The target is hydroxymethylglutaryl-CoA reductase from Thermotogales.

Target sequence: MILPDGVAKKLVKSISQDDEGLKFELTNPLMNVTIRGMERISIDENPIDKKNVILRFENMEKDLGKIEDEGGMKFKVGSTVEVVLRGWKIDSGDHTMKFTILTKEFGRIDMKVPLKI

Starting minibinder: SQEELDAANMEELERAQVEIIKAIFRFLNDPDPSEELEEEVKSKRRAFLAAYEKVKGLGDPRVDNIAEVVGFLLELVEKKKQ

Predicted starting complex, target first:
């Protein structure tokens, strides 16, 4: 299912980039979910290799493949996860990020997030 | 036991939350939502409220959080109808 724009604005916060790559924060605005994976990650239709996707929360860091192998991770309502796209840099201006989160509770959630750098 | 009943009622609320969220998302994502989509939201809202009534007095903070989130999503539905 597709995440509505009004909800997507509450999900993605804080966008920045540095030598490590492009970074953004996800804050869960809905309900507790189990994230089983992420797919079809792209910026302006340019796909991002899943091996370059790192999830950071609290004092822990896990790549996306490890989360999938471990059977998922809990993402509590109101909590925040930092996503790092290693090696990815984008120009100033308006961009569109797309990705799919695989959840136990809702299945696939497709997201289309406007980014402004 | 009362604890078992309270747990079952909380599970019912959580299932009803998933179902109303799905109906709301279908409504919000349609550029010109049909009467069927609007009726689906109304139907799931009724089921959610019935489940909420069974647990609203428990003092469980999950109940308040669920109600707040569903309330926010229903406001988006009302704004779209304007």
């Amino acid at each position: 299912m597709i995440l509505p724009d009004g909800v997507a604005k509450k999900l993605v916060k804080s966008i920045s980039q540095d030598d490590e790559g492009l970074k953004f924060e996800l804050t869960n605005p809905l309900m507790n979910v189990t994230i089983r994976g992420m797919e079809r990650i792209s910026i302006d239709e340019n796909p991002i290799d899943k091996k370059n996707v790192i999830l950071r929360f609290e004092n822990m860091e896990k790549d996306l493949g490890k989360i999938e192998d471990e059977g998922g991770m809990k993402f509590k309502v109101g909590s925040t996860v930092e996503v790092v796209l290693r090696g990815w840099k984008i120009d100033s201006g308006d961009h569109t990020m797309k990705f799919t989160i695989l959840t136990k509770e809702f299945g696939r959630i497709d997201m289309k997030v406007p980014l402004k750098i | 036991s009362q604890e078992e009943l309270d747990a079952a009622n909380m599970e019912e609320l959580e299932r009803a939350q998933v179902e109303i969220i799905k109906a709301i998302f279908r409504f919000l994502n349609d550029p010109d939502p049909s009467e069927e989509l609007e009726e689906e939201v109304k139907s799931k809202r009724r089921a959610f409220l019935a489940a909420y009534e069974k647990v609203k007095g428990l003092g469980d903070p999950r109940v308040d959080n669920i109600a707040e989130v569903v309330g926010f999503l229903l406001e988006l539905v009302e704004k779209k109808k304007q």

All structures and outcomes here are model predictions, untested by experiment.

The first variant makes V69F and F72W on binder helix 3, where V69 touches target L30 and F72 touches target K10. Predicted affinity increases, and this design becomes the incumbent. F69 reaches target K10, L11, P29 and L30, W72 lies against target V7 and K10, and binder Q17 gains a hydrogen bond to the target L30 backbone. The larger rings probably bury more nonpolar surface, though neither can be credited alone.

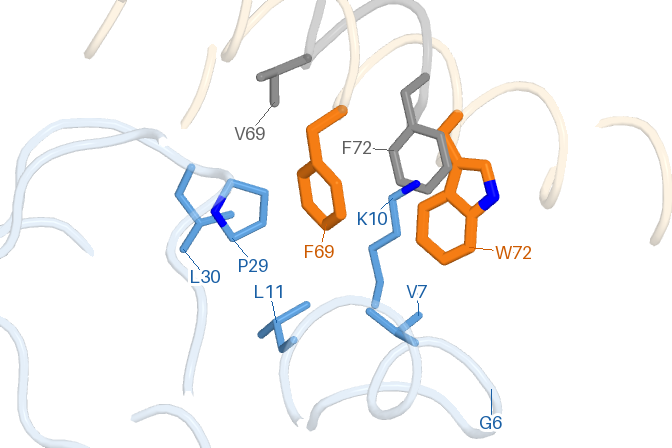
V69F and F72W, with old side chains gray, new ones orange, and target residues including V7, K10, L11 and L30 blue. In every panel, a dashed line is a polar contact in that particular model; a bond that most other predictions lack is treated as absent in the text.

V18M and N29V alter helix 1, where V18 rests on target M31 and F106, and N29 touches target P4 and hydrogen-bonds to the target I2 backbone. The pair underperforms in silico and is dropped. M18 adds target E105, while V29 touches target I2 and P4 without the hydrogen bond. A valine side chain cannot pair with an exposed backbone, which may outweigh the extra reach of methionine.

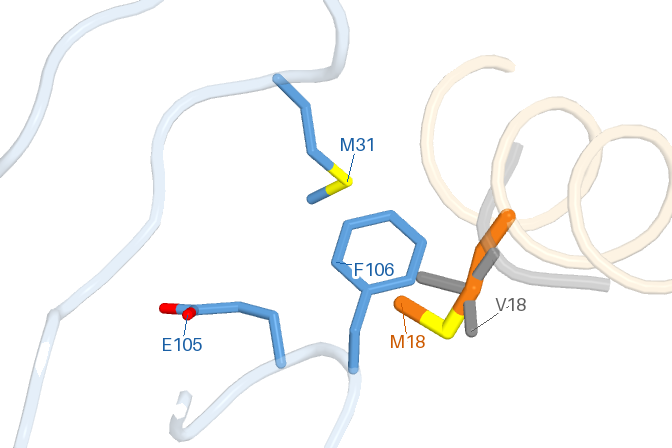
V18M beside target M31, E105 and F106.

Next come L28V, N65Q and L76M. On helix 1, L28 contacts target P4; on helix 3, N65 contacts target V77 and L76 grazes target V7. Predicted binding is reduced, so the incumbent stays. V28 keeps target P4 and M76 settles against target V7, but Q65 only brushes target V77, and binder E14 and F69 lose target M31 and L11, respectively. These losses may cost more than the new packing provides.

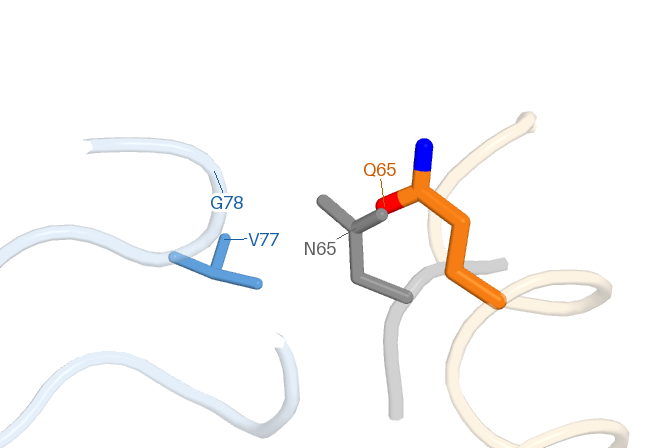
N65Q near target V77 and G78.

I21V, L28I and L76S change the binder residues that meet target F106, P4 and, faintly, V7, in that order. The result is a large predicted loss, and the variant is discarded. With no reliable model of the complex, its contacts cannot be read. Shortening I21 and putting a small polar serine at 76 plausibly thins the hydrophobic face on both helices.

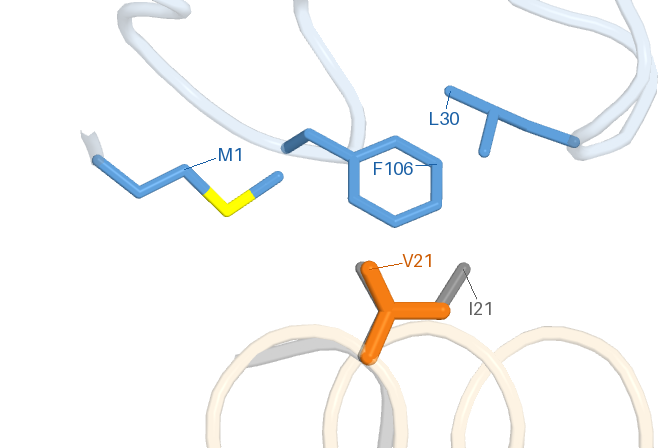
I21V overlaid on the incumbent's pose, with target M1, L30 and F106.

Another variant combines M10I, N29E and W72F. Binder M10 has no stable target contact, N29 bonds to the target I2 backbone and touches P4, and W72 covers target V7 and K10. Predicted affinity decreases sharply, and nothing is kept. The model finds no dependable placement. The starting design docks with F72, so suspicion leans toward N29E, which trades a hydrogen-bond donor for a negative charge, or toward the combination.

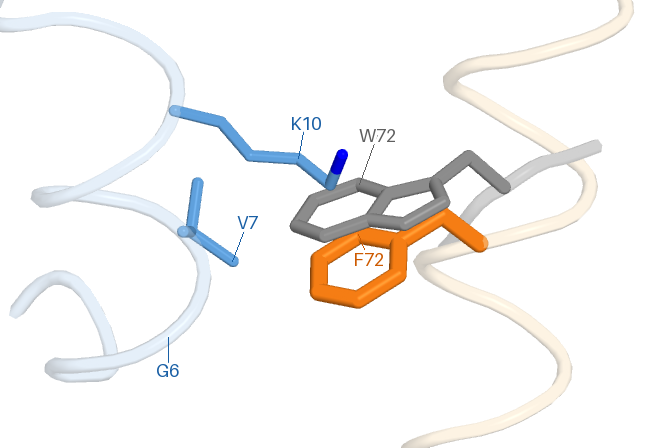
W72F next to target G6, V7 and K10.

F25G, N29E and L73F are tried together. Binder F25 sits against target M1, L3 and P4, N29 bonds to the target I2 backbone, and L73 skims target V7. This variant falls far below the incumbent in silico. The binder shifts, none of the new residues holds a target contact, and binder Q17 loses its backbone hydrogen bond. Glycine removes a large nonpolar ring and tends to destabilize helices, both likely contributors.

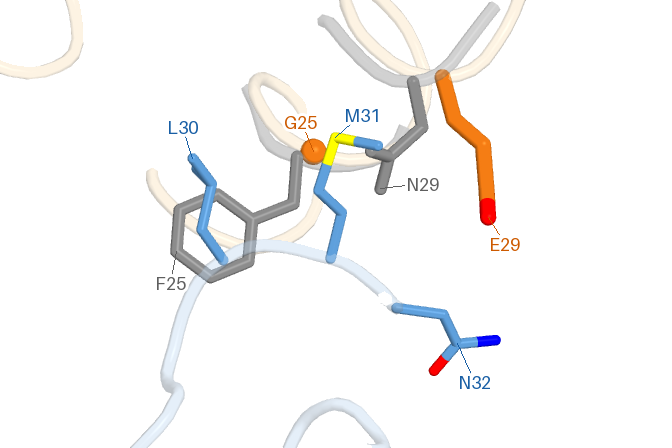
F25G and N29E with target L30, M31 and N32, the old binder superimposed on the new pose.

V18L, F69V and L76M span helices 1 and 3. V18 touches target M31 and F106, F69 spreads over target K10, L11, P29 and L30, and L76 just reaches target V7. Predicted binding is improved, making this the incumbent, with W72 retained. L18 adds target E105, M76 meets target G6 and V7, and V69 keeps only target L30. Binder I21, K22 and F25 regain target M31, F106 and L30, respectively, suggesting that helix 1 seats better. F69 is evidently dispensable here, hinting that W72 mattered more in the earlier gain.

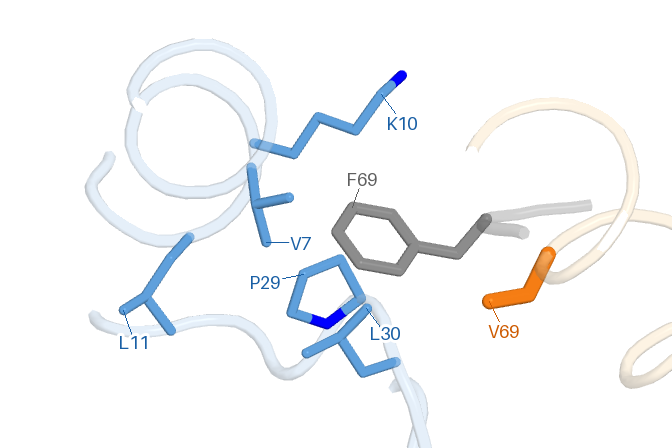
F69V among target V7, K10, L11, P29 and L30.

On this background come F25S, N29E and D64E. Binder F25 now contacts target M1, L3, P4, V7 and L30, N29 bonds to the target I2 backbone, and D64 makes no lasting contact. A steep predicted loss leaves the incumbent in place. No trustworthy complex emerges. Serine is probably too small and polar for this hydrophobic patch, although N29E again clouds the attribution.

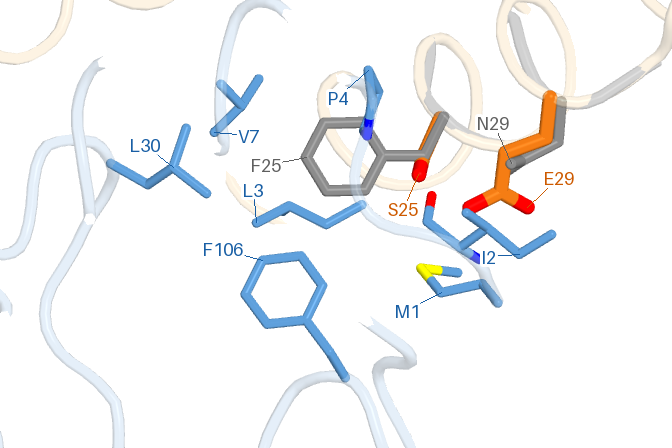
F25S and N29E overlaid on the incumbent's pose, near target M1, I2, L3, P4 and L30.

Q17E, I21M and F25V run along one face of helix 1. Q17 bonds to the target L30 backbone and touches M31, I21 lies on target M31 and F106, and F25 covers the patch around target L3. Predicted binding is greatly reduced, and the mutations are set aside. The binding mode is uncertain. Valine likely cannot span the surface that phenylalanine covers, and glutamate cannot donate a hydrogen bond as glutamine can.

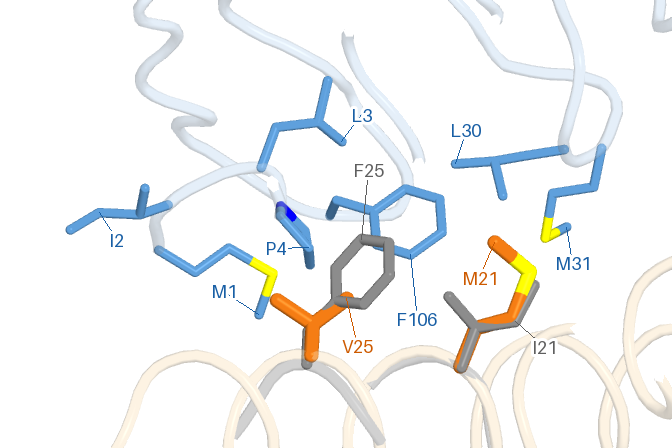
F25V and I21M placed on the incumbent's pose, with target M1, L3, P4, L30, M31 and F106.

L18V, V69I and L73F each exchange one hydrophobic side chain for another. L18 contacts target M31, E105 and F106, while V69 and L73 both touch target L30. The variant underperforms by a wide margin in silico and is rejected. It cannot be docked with confidence. Since earlier designs dock with V18, crowding around target L30 is a plausible cause, perhaps from F73, given that position 69 has already accommodated a ring.

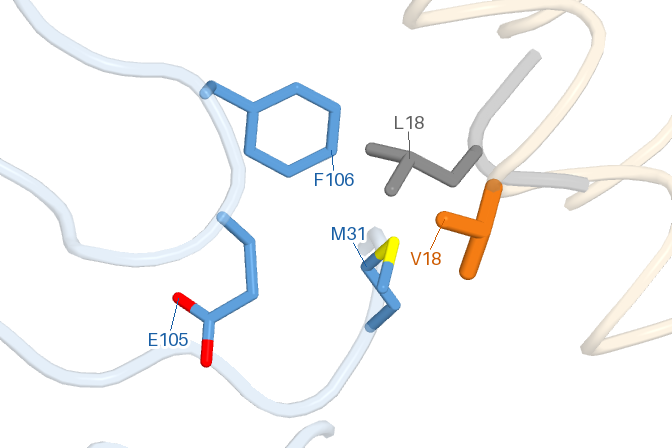
L18V facing target M31, E105 and F106.

L28D, I66A and L73I follow. Binder L28 touches target P4, I66 on helix 3 has no persistent target contact, and L73 touches target L30. There is a predicted gain, and all three mutations pass into the incumbent. D28 and I73 keep the same partners and A66 stays off the interface, so these contacts do not explain the improvement.

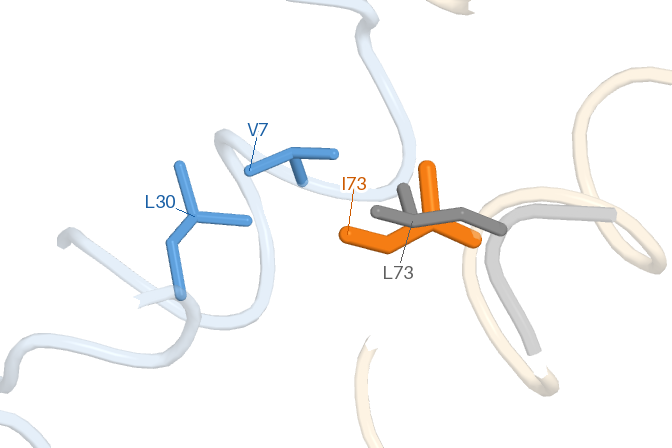
L73I alongside target V7 and L30.

F25Q, K42L and M76L place one mutation on each helix. F25 contacts target M1, L3, P4, V7, L30 and now F106, K42 has no regular target partner, and M76 touches target G6. Predicted affinity drops steeply, and the incumbent stands. The model cannot settle on a complex. A polar amide in the nonpolar site of F25 is the likeliest problem, since earlier designs dock with L76.

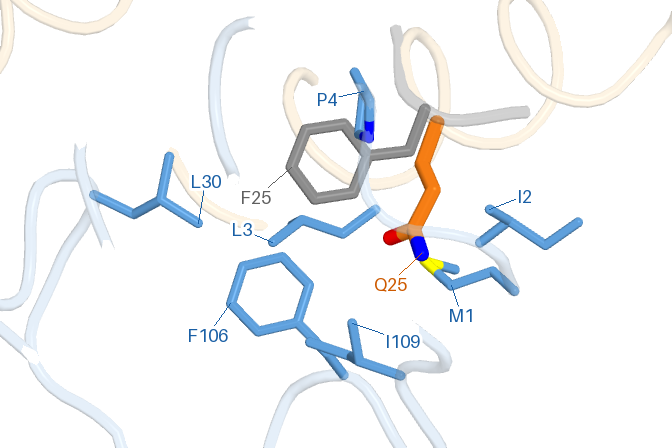
F25Q superimposed on the incumbent's pose, amid target M1, L3, P4, L30 and F106.

Q17N, L18Q and V69L are made together. Q17 rests on target M31, L18 on target M31, E105 and F106, and V69 on target L30. The predicted loss is large, and none is carried forward. No reliable structure is available to interpret. Shortening residue 17 and making residue 18 polar may leave target M31 and F106 poorly covered.

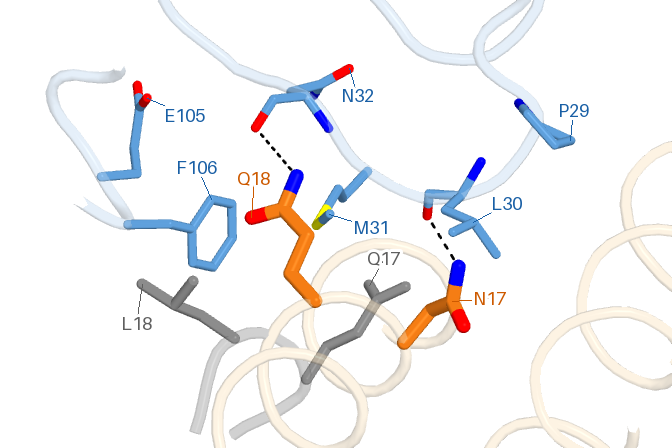
L18Q and Q17N near target L30, M31, E105 and F106.

N29I and W72Q replace the binder asparagine that bonds to the target I2 backbone and the tryptophan lying across target V7, K10 and P29. Predicted binding is much reduced, so both originals stay. The binder moves: I29 lands on target F106, Q72 hydrogen-bonds to the backbone of target G6 and V7, and binder L18 loses target M31 and E105. The new hydrogen bonds apparently do not make up for the lost one and the broad indole surface.

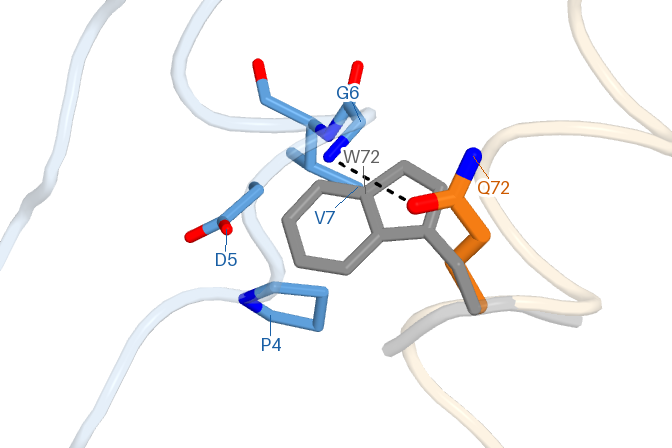
W72Q with target P4, D5, G6 and V7, the old binder overlaid on the new pose.

Q17L, I21L and I73L put leucine at binder positions that touch target M31, F106 and L30, respectively. In silico the variant heavily underperforms the incumbent, which is retained. Its placement on the target is unresolved, so contacts offer no explanation. Leucine branches differently from isoleucine and lacks glutamine's amide, so shape or polarity on helix 1 may matter; L73 is tolerated in earlier designs.

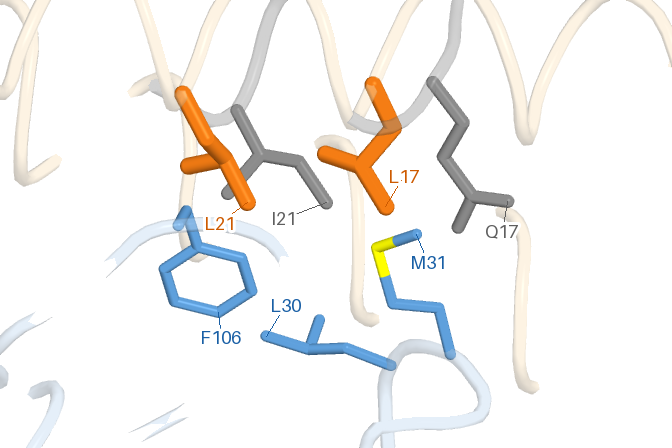
I21L and Q17L against target L30, M31 and F106.

F25K and D28N change the binder ring nestled among target M1, L3, P4, V7, L30 and F106, and the aspartate beside target P4. Predicted affinity decreases greatly, and the pair is discarded. No convincing binding mode is found. Burying a lysine charge among nonpolar side chains is probably costly, while the effect of D28N cannot be separated.

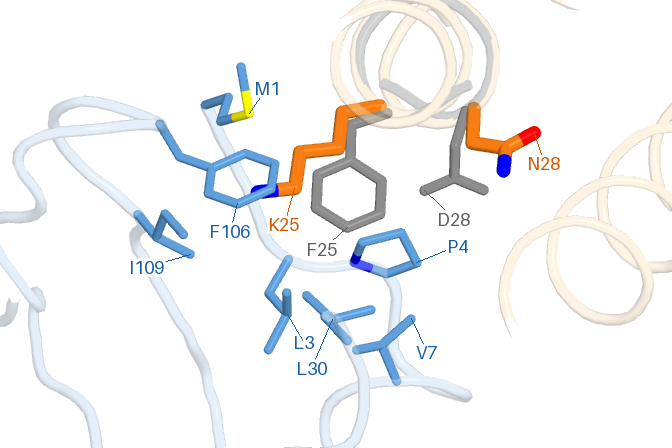
F25K and D28N laid over the incumbent's pose, with target M1, L3, P4, V7, L30 and F106.

L18Y, K22M and F25M alter helix 1 residues that all touch target F106. L18 also meets target M31 and E105, K22 hydrogen-bonds to the target E105 backbone, and F25 fills the patch around target L3. The outcome is a large predicted loss, leaving the incumbent unchanged. The complex cannot be modelled reliably. M22 cannot make lysine's hydrogen bond, Y18 may be too bulky, and flexible M25 may substitute poorly for a flat ring.

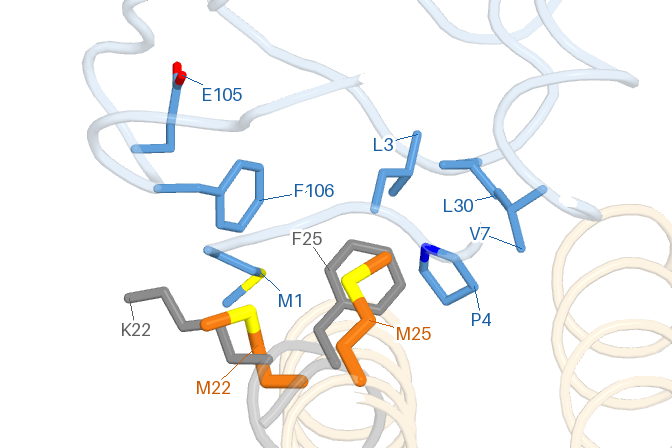
F25M and K22M beside target M1, L3, L30, E105 and F106.

The best design overall is the incumbent formed by L28D, I66A and L73I, which also carries F72W, V18L and L76M, with position 69 back at valine. It far outperforms the starting design in silico, and its interface is predicted with confidence.

Final minibinder: SQEELDAANMEELERAQLEIIKAIFRFDNDPDPSEELEEEVKSKRRAFLAAYEKVKGLGDPRVDNAAEVVGWILEMVEKKKQ

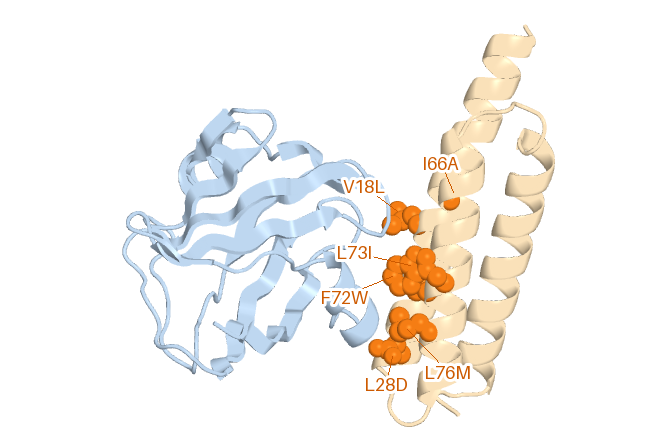
The final complex, with the target pale blue, the binder pale orange, and side chains that differ from the start as orange spheres.

The predictions favor a mostly hydrophobic face on binder helices 1 and 3, centered on phenylalanine at 25 against target M1, L3, P4, V7, L30 and F106. Every variant that replaces it shows a large predicted loss, although each carries other mutations too. Along helix 1, the favored design covers target M31 and F106 with glutamine at 17 and medium aliphatic side chains, leucine at 18 and isoleucine at 21. Polar side chains pair with target loop backbone, binder K22 with E105 and binder N29 with I2, while position 28 accepts aspartate beside target P4.

On helix 3, the predictions favor tryptophan at 72 across target V7, K10 and P29, compact branched residues at 69 and 73 against target L30, and methionine at 76 by target G6. They disfavor variants with small, polar or charged residues at 25, without the amide at 29, or with phenylalanine at 73. Extra contacts at one position, as with F69, need not give the best predicted binding.